Fitting an antibody to a Blautia helix-turn-helix regulator

The site on this helix-turn-helix transcriptional regulator from Blautia mixes greasy helical surface with amides, charges and exposed backbone. A binder has to cover the hydrocarbon while giving polar groups partners as good as the water they lose. Our candidate is an antibody Fv. Every structure and change in binding here is computed, not measured.

Target: MGKSPILKESERRICMILKAARVNAGFSQSQVGKVLQVSKSTVSRWERGETPVDEKTKYKLSILYQVDLEQLEFKNQKEK

Starting design: VH: QVQLQESGPGLVAPSQSLSITCTVSGFSSTDGIDNWVRQPPGKGLEWLGMIIFDIMIGYNSALKSRLSISKDNSKSQVFLKMNSLHTDDTARYYCARRGAKRREYWGQGTTLTVSS VL: DIVLTQSPASLSASVGETVTITCRASGNEYYYIAWYQQKQGKSPQLLVYSTTSRADGVPSRFSGSGSGTQYSLKINSLQPEDFGSYYCQHPTPSSNTFGGGTKLEIK

Predicted structure:
């Protein structure tokens, strides 16, 4: 009936979009941390999908990186 | 909707200081990137500086020693100060705000003439 | 600081023609390029951001492209309202600058 989703190459690129958006906008992780008042390590964990990003922060990132929010993909890491 | 309006002195003597105020209306959030840009008569655009989310400020490196950008969110105002004016600072001065989806709002600009 | 070199500085073209304006960045990195249109007596208006993304309400006859040191704005089938000045920009907090501009005039 239905098929299991297959992880596509485009889905892997989506998982990397946050880092690419930052680099294209010309920001270091440290600068993003300063602007959003979080540590550089927190920015790194967002980009690796290890820490969830709240909706307010997602909105600010879309402004900062000059990318539509719908084009920023945030992979949430769930403990379960 | 969103409107930006620059307000400045119009005419200033050399060696004095410029202060221009950008008043932002119709915008419910202070989250944004505010830019100052100038354009001398008949010439191109020159970026002066920006303030990002009221926290990070960047300046044109050639003008940095003379510029100061600040913001008062309670009045919805952004400020540009420039010291030690020269006749070459004669230009139209614009403020602009960048929000989500790269939506940009520009003021109509205000003219500064630096002359004796 | 990077330098953005636009060419040509001025260009005459007829309605219906296709024109391309270029923006060359100093250095050899990837740059985030925006394009602005400024009609005489008006404030600048954003046309393109992130090198290829059209701003809201910008006609599809405008397209941005490029990578590395070379970037372009292409305008297909010029309309009377397209005449004016065009500027590229690298709009980052560490190296913000405009190109020198291109004046597009009716022939």
């Amino acid at each position: 009936m239905g098929k299991s989703p297959i992880l596509k190459e485009s889905e892997r690129r989506i998982c990397m979009i946050l880092k690419a958006a930052r680099v294209n906008a010309g920001f270091s992780q440290s600068q993003v941390g300063k602007v959003l008042q979080v540590s550089k390590s927190t920015v790194s964990r967002w980009e690796r999908g290890e820490t969830p990003v709240d909706e307010k922060t997602k909105y600010k990132l879309s402004i900062l990186y000059q990318v539509d929010l719908e084009q920023l993909e945030f992979k949430n890491q769930k403990e379960k | 909707q969103v409107q930006l309006q620059e307000s400045g002195p119009g005419l200033v003597a050399p060696s004095q200081s410029l202060s221009i105020t950008c008043t932002v209306s119709g915008f419910s959030s202070t989250d944004g990137i505010d830019n100052w840009v100038r354009q001398p008569p008949g010439k191109g655009l020159e970026w002066l500086g920006m303030i990002i989310f009221d926290i990070m400020i960047g300046y044109n490196s050639a003008l940095k020693s003379r510029l100061s950008i600040s913001k008062d969110n309670s009045k919805s105002q952004v400020f540009l100060k420039m010291n030690s004016l020269h006749t070459d600072d004669t230009a139209r001065y614009y403020c602009a705000r960048r929000g989500a989806k790269r939506r940009e709002y520009w003021g109509q600009g205000t003219t500064l003439t630096v002359s004796s | 600081d990077i330098v953005l070199t636009q060419s040509p500085a001025s260009l005459s073209a007829s309605v219906g023609e296709t024109v391309t304006i270029t923006c060359r960045a100093s250095g050899n990195e990837y740059y985030y390029i925006a394009w602005y249109q400024q009609k005489q007596g008006k404030s600048p208006q954003l046309l393109v951001y992130s090198t290829t993304s059209r701003a809201d309400g910008v006609p599809s006859r405008f397209s941005g492209s490029g990578s590395g040191t070379q970037y372009s704005l292409k305008i297909n089938s010029l309309q009377p309202e397209d005449f004016g000045s065009y500027y590229c920009q690298h709009p980052t907090p560490s190296s913000n600058t405009f190109g020198g501009g291109t004046k597009l005039e009716i022939k």

H: and L: mark the antibody's heavy and light chains, each numbered sequentially; unprefixed residues belong to the target. Each mutant is built on, and compared with, the incumbent, the best design so far.

In CDR-H1, H:Asp31 rests against target Lys60. Would H:Asp31→Tyr raise or lower binding?

Prediction: Lower it sharply. No reliable pose emerges, so contacts cannot explain the loss. A bulky ring may fit poorly where a small acid sat beside lysine.

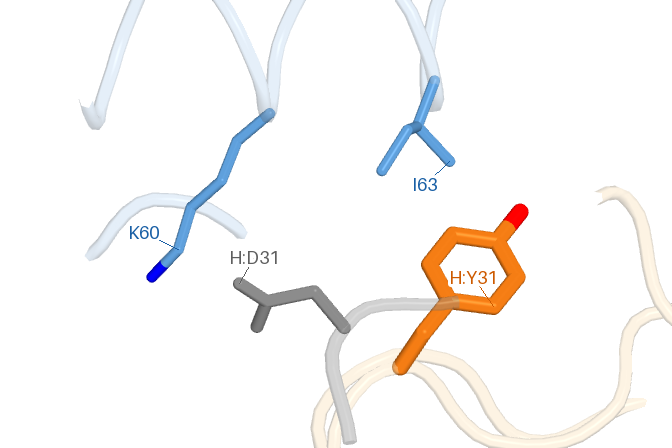
H:Asp31→Tyr overlaid on the earlier pose near Lys60 and Ile63, with the old side chain gray, the new one orange and target residues blue. The close-ups each come from a single predicted structure, whose polar contacts are dashed; only those that persist from model to model count as bonds in the text.

H:Ile55, in CDR-H2, touches Val35 and the loop residue Gln37. Does binding go down after H:Ile55→Arg?

Prediction: No, it goes up, and this mutant becomes the incumbent. Arginine keeps both contacts and hydrogen-bonds to Gln37. Its long stem and polar tip probably suit this boundary between greasy and polar surface.

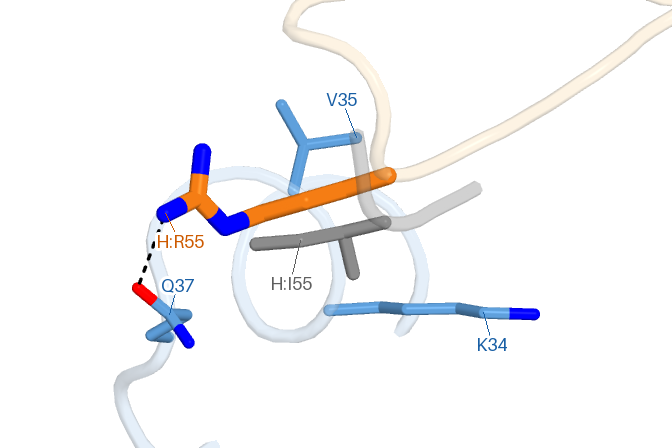
H:Ile55→Arg beside Lys34, Val35 and Gln37.

H:Asp31 meets Lys60, H:Arg55 bonds to Gln37, and the framework residue L:Tyr49 bonds to Asp68. Would H:Asp31→Ser + H:Arg55→Phe + L:Tyr49→Arg be a gain or a loss?

Prediction: A loss. Phenylalanine still packs but cannot supply the hydrogen bond, while the serine and new arginine only graze the target. Lost polar contacts may matter, though no single replacement can be blamed.

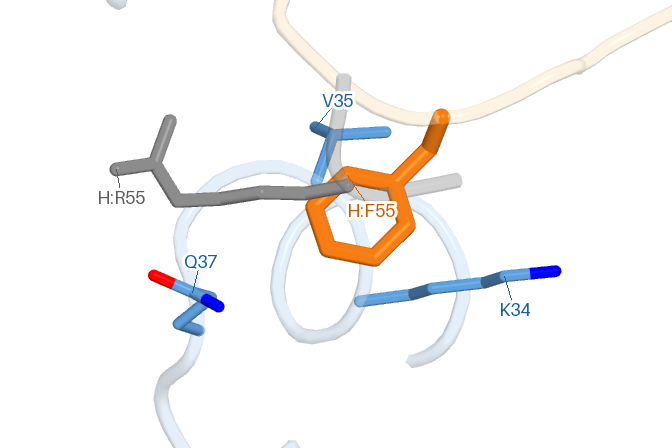
H:Arg55→Phe beside Lys34, Val35 and Gln37.

H:Phe53, in CDR-H2, lies against the helical residues Val35, Leu36, Lys60 and Ile63. Is binding enhanced by H:Phe53→Leu?

Prediction: No, diminished. Leucine misses Leu36, and two light-chain hydrogen bonds to Gln66 disappear amid other shifts. A short, branched side chain probably fills this patch less well.

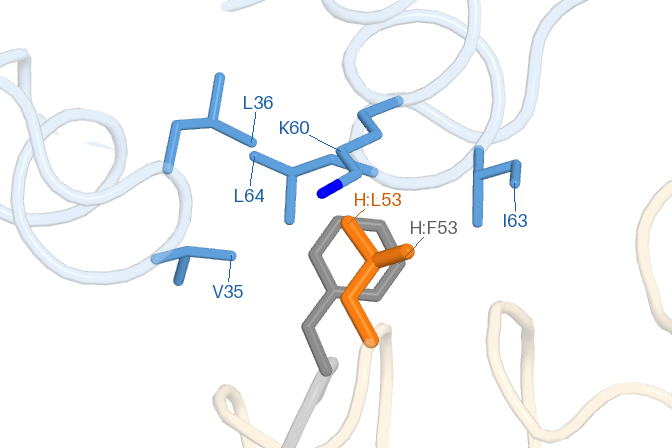
H:Phe53→Leu among Val35, Leu36, Lys60, Ile63 and Leu64.

H:Ile33, in CDR-H1, covers Ile63 and Leu64, near the H:Phe53 patch, while H:Arg55 reaches Gln37. Does H:Ile33→Phe + H:Phe53→Asp + H:Arg55→Leu keep, gain or lose binding?

Prediction: It loses a great deal, with no dependable pose. Putting an acid against hydrocarbon is a plausible cause, but the three effects cannot be separated.

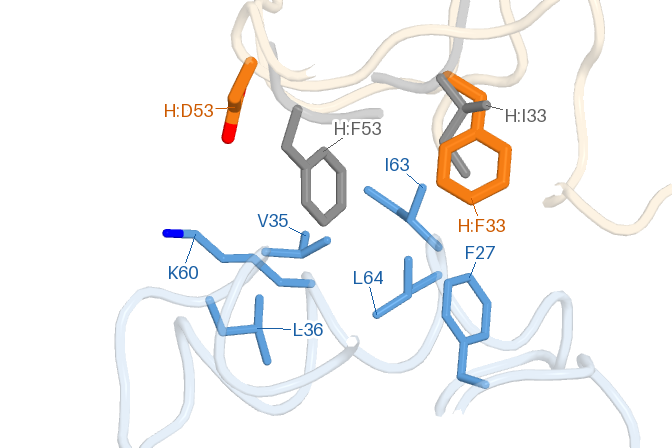
H:Phe53→Asp + H:Ile33→Phe overlaid on the earlier pose near Phe27, Val35, Leu36, Ile63 and Leu64.

L:Ser53, in CDR-L2, has no lasting contact with the target. Would L:Ser53→Arg bind any differently?

Prediction: No, essentially no differently, so the incumbent stays. Arginine reaches Gln71, but that touch apparently adds little.

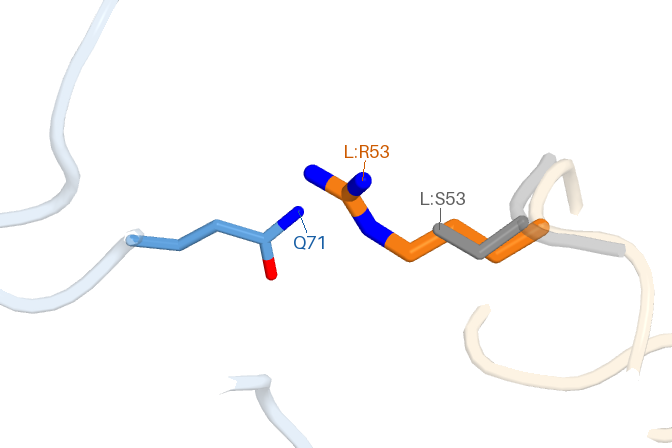
L:Ser53→Arg beside Gln71.

In the same loop, L:Ser50 hydrogen-bonds to the backbone of Gln66. Would L:Ser50→Trp raise or lower binding?

Prediction: Neither, most likely. Tryptophan lies against Met16, Asn24 and Val67, and H:Arg102 gains a bond to Gln71. However, the serine's bond and the one from L:Tyr49 to Asp68 vanish, so gains and losses may cancel.

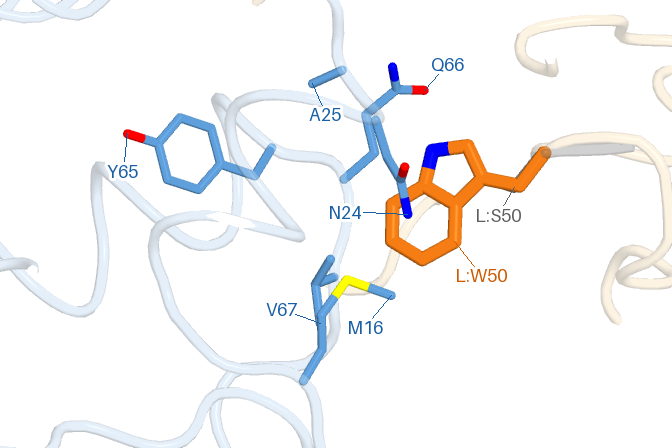
L:Ser50→Trp near Met16, Asn24, Gln66 and Val67, with the old binder overlaid on the new pose.

L:Tyr32, in CDR-L1, contacts Asn24, Ala25, Gln66 and Val67 and bonds to the backbone of Tyr65. Does binding fall after L:Tyr32→Leu?

Prediction: No, it rises, giving a new incumbent. Leucine retains only Ala25 and Gln66, so its own contacts do not explain the gain. A salt bridge forms between H:Lys101 and Glu70; perhaps removing the ring lets the antibody settle better.

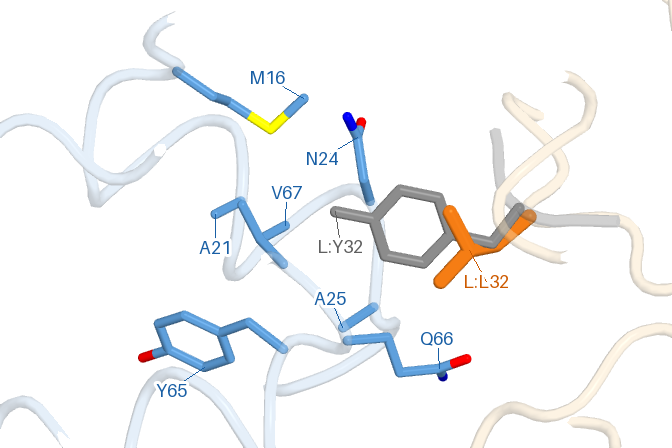
L:Tyr32→Leu near Asn24, Ala25, Tyr65, Gln66 and Val67.

H:Ile52, in CDR-H2, sits against Phe27 and Val35. Is H:Ile52→Arg a gain or a loss?

Prediction: A large loss. The pose changes, with arginine still touching Phe27 but leaving Val35 and bonding to the backbone of Ala25 and Gly26. A long, charged side chain probably cannot fit the original greasy spot.

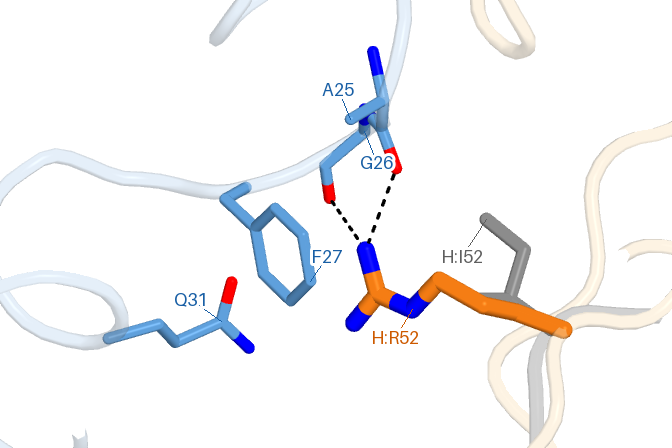
H:Ile52→Arg near Ala25, Gly26, Phe27 and Gln31, with the old binder overlaid on the new pose.

In the incumbent, H:Phe53 spans Val35, Leu36, Lys60, Ile63 and Leu64. Does H:Phe53→Arg enhance binding?

Prediction: No, it greatly diminishes it. Arginine keeps only Val35, H:Ile33 leaves Ile63 and Leu64, and the Glu70 salt bridge breaks. This hydrophobic patch seems inhospitable to charge.

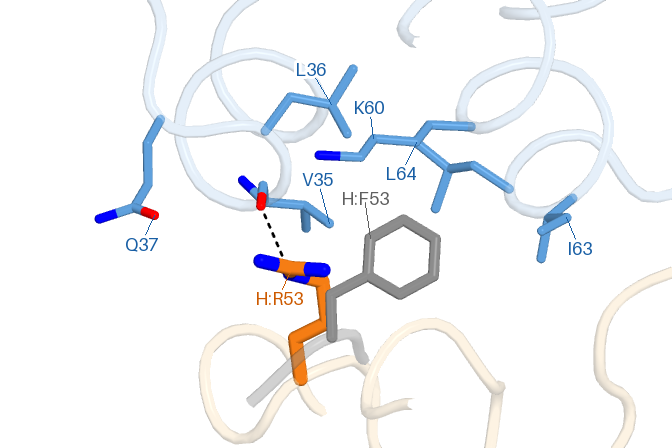
H:Phe53→Arg near Val35, Leu36, Lys60, Ile63 and Leu64.

Besides H:Phe53 on that patch, H:Arg98 in CDR-H3 bonds to Gln66, and L:Leu32 touches Ala25 and Gln66. Does H:Phe53→Met + H:Arg98→Gln + L:Leu32→Ser keep, gain or lose binding?

Prediction: It likely keeps it, and the incumbent stands. Methionine covers Val35, Lys60 and Ile63, glutamine touches Gln66 without bonding, and serine brushes Asn24. Thinner contacts do not explain the tie. Flexible methionine may adapt better than leucine did, or the other replacements may compensate.

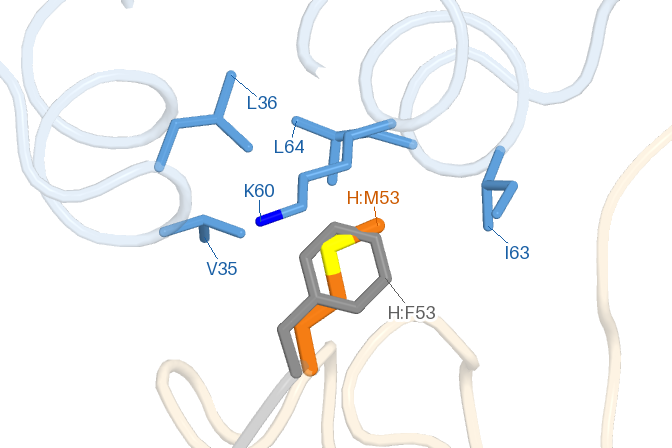
H:Phe53→Met among Val35, Leu36, Lys60, Ile63 and Leu64.

H:Gly32 in CDR-H1 and L:Ser53 make no steady contact, while L:Thr92 in CDR-L3 rests on Ala25 and Gly26. Would H:Gly32→Val + L:Ser53→Arg + L:Thr92→Asn bind any differently?

Prediction: Yes, more strongly, and all three carry forward. Asparagine adds a bond to the Asn24 backbone, L:Arg53 touches Gln71 and forms a salt bridge with Asp68, and valine stays clear of the target. Meanwhile H:Ile33 moves from Ile63 and Leu64 to Gln66, and H:Arg55 shifts its bond to the Val35 backbone. The new polar pairings may help, but credit belongs to the set, especially as L:Ser53→Arg alone was neutral earlier.

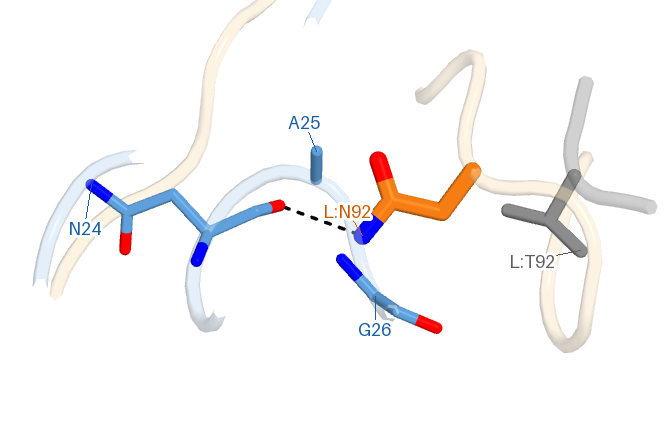
L:Thr92→Asn beside Asn24, Ala25 and Gly26.

H:Lys101, in CDR-H3, now has no stable target partner. Would H:Lys101→Pro raise or lower binding?

Prediction: Neither, so lysine stays. Proline meets Gln66 and Val67, perhaps offset by H:Ala100 leaving Tyr59 and L:Pro91 losing its backbone bond to Gln66.

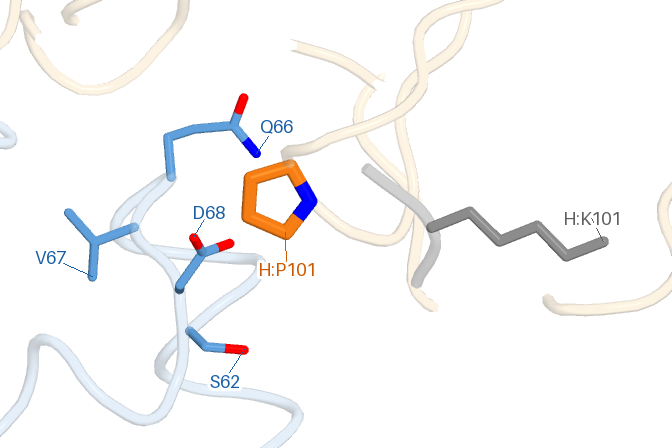
H:Lys101→Pro near Gln66, Val67 and Asp68, with the old binder overlaid on the new pose.

H:Met56 in CDR-H2 covers Phe27, Gln31 and Val35, L:Tyr30 in CDR-L1 skims Asn24, and L:Pro93 in CDR-L3 touches Phe27. Does binding drop with H:Met56→Leu + L:Tyr30→Gly + L:Pro93→Ala?

Prediction: No, it stays level, and the incumbent remains. Leucine keeps methionine's partners and glycine still skims Asn24. Alanine touches Gly26 and Phe27 and, having the backbone NH that proline lacks, can bond to the Ala25 backbone. Largely preserved packing may explain the tie.

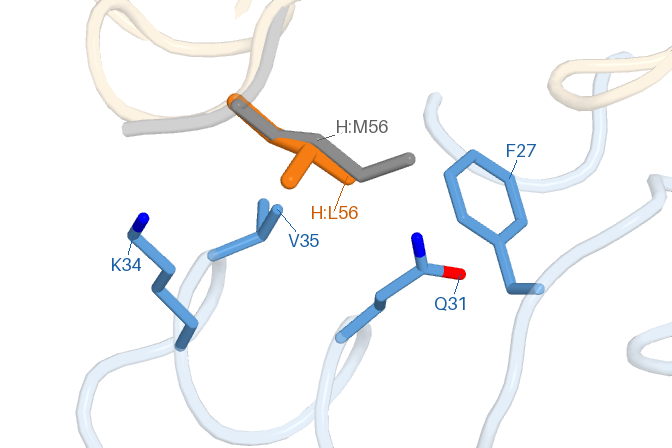
H:Met56→Leu near Phe27, Gln31, Lys34 and Val35.

H:Asp54, in CDR-H2, has no regular contact with the target. Is H:Asp54→Gly a gain or a loss?

Prediction: Neither one, and it is not kept. Glycine also stays clear, suggesting that this side chain contributes little.

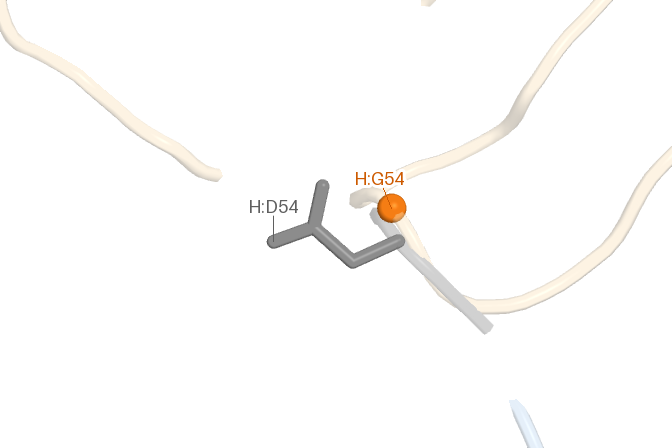
H:Asp54→Gly, with no target residue close enough to draw.

The best design overall carries H:Gly32→Val + H:Ile55→Arg + L:Tyr32→Leu + L:Ser53→Arg + L:Thr92→Asn. It is predicted to bind far better than the start, with a confidently modelled interface.

Final design: VH: QVQLQESGPGLVAPSQSLSITCTVSGFSSTDVIDNWVRQPPGKGLEWLGMIIFDRMIGYNSALKSRLSISKDNSKSQVFLKMNSLHTDDTARYYCARRGAKRREYWGQGTTLTVSS VL: DIVLTQSPASLSASVGETVTITCRASGNEYYLIAWYQQKQGKSPQLLVYSTTRRADGVPSRFSGSGSGTQYSLKINSLQPEDFGSYYCQHPNPSSNTFGGGTKLEIK

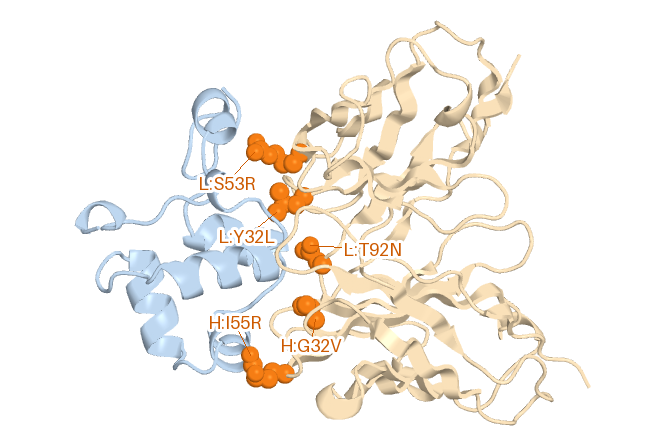
The whole final complex, with the target pale blue, the binder pale orange and side chains that differ from the start as orange spheres.

What does this target want? The predictions favor a hydrophobic center: phenylalanine at H:53 across Val35, Leu36, Lys60, Ile63 and Leu64, isoleucine at H:52 against Phe27 and Val35, and methionine or perhaps leucine at H:56. Around it they favor polar partners: H:Arg55 beside Val35 and Gln37 and, with less direct evidence, L:Asn92 at the Asn24 backbone, H:Arg98 at Gln66, and L:Tyr49, L:Arg53 and H:Arg102 around the acidic Asp68 and Glu70. At L:32, they prefer leucine to tyrosine.

They argue against charge at H:52 or H:53, leucine at H:53 and tyrosine at H:31. Extra contacts alone do not reliably improve predicted binding; the side chain's chemistry has to suit the surface it meets.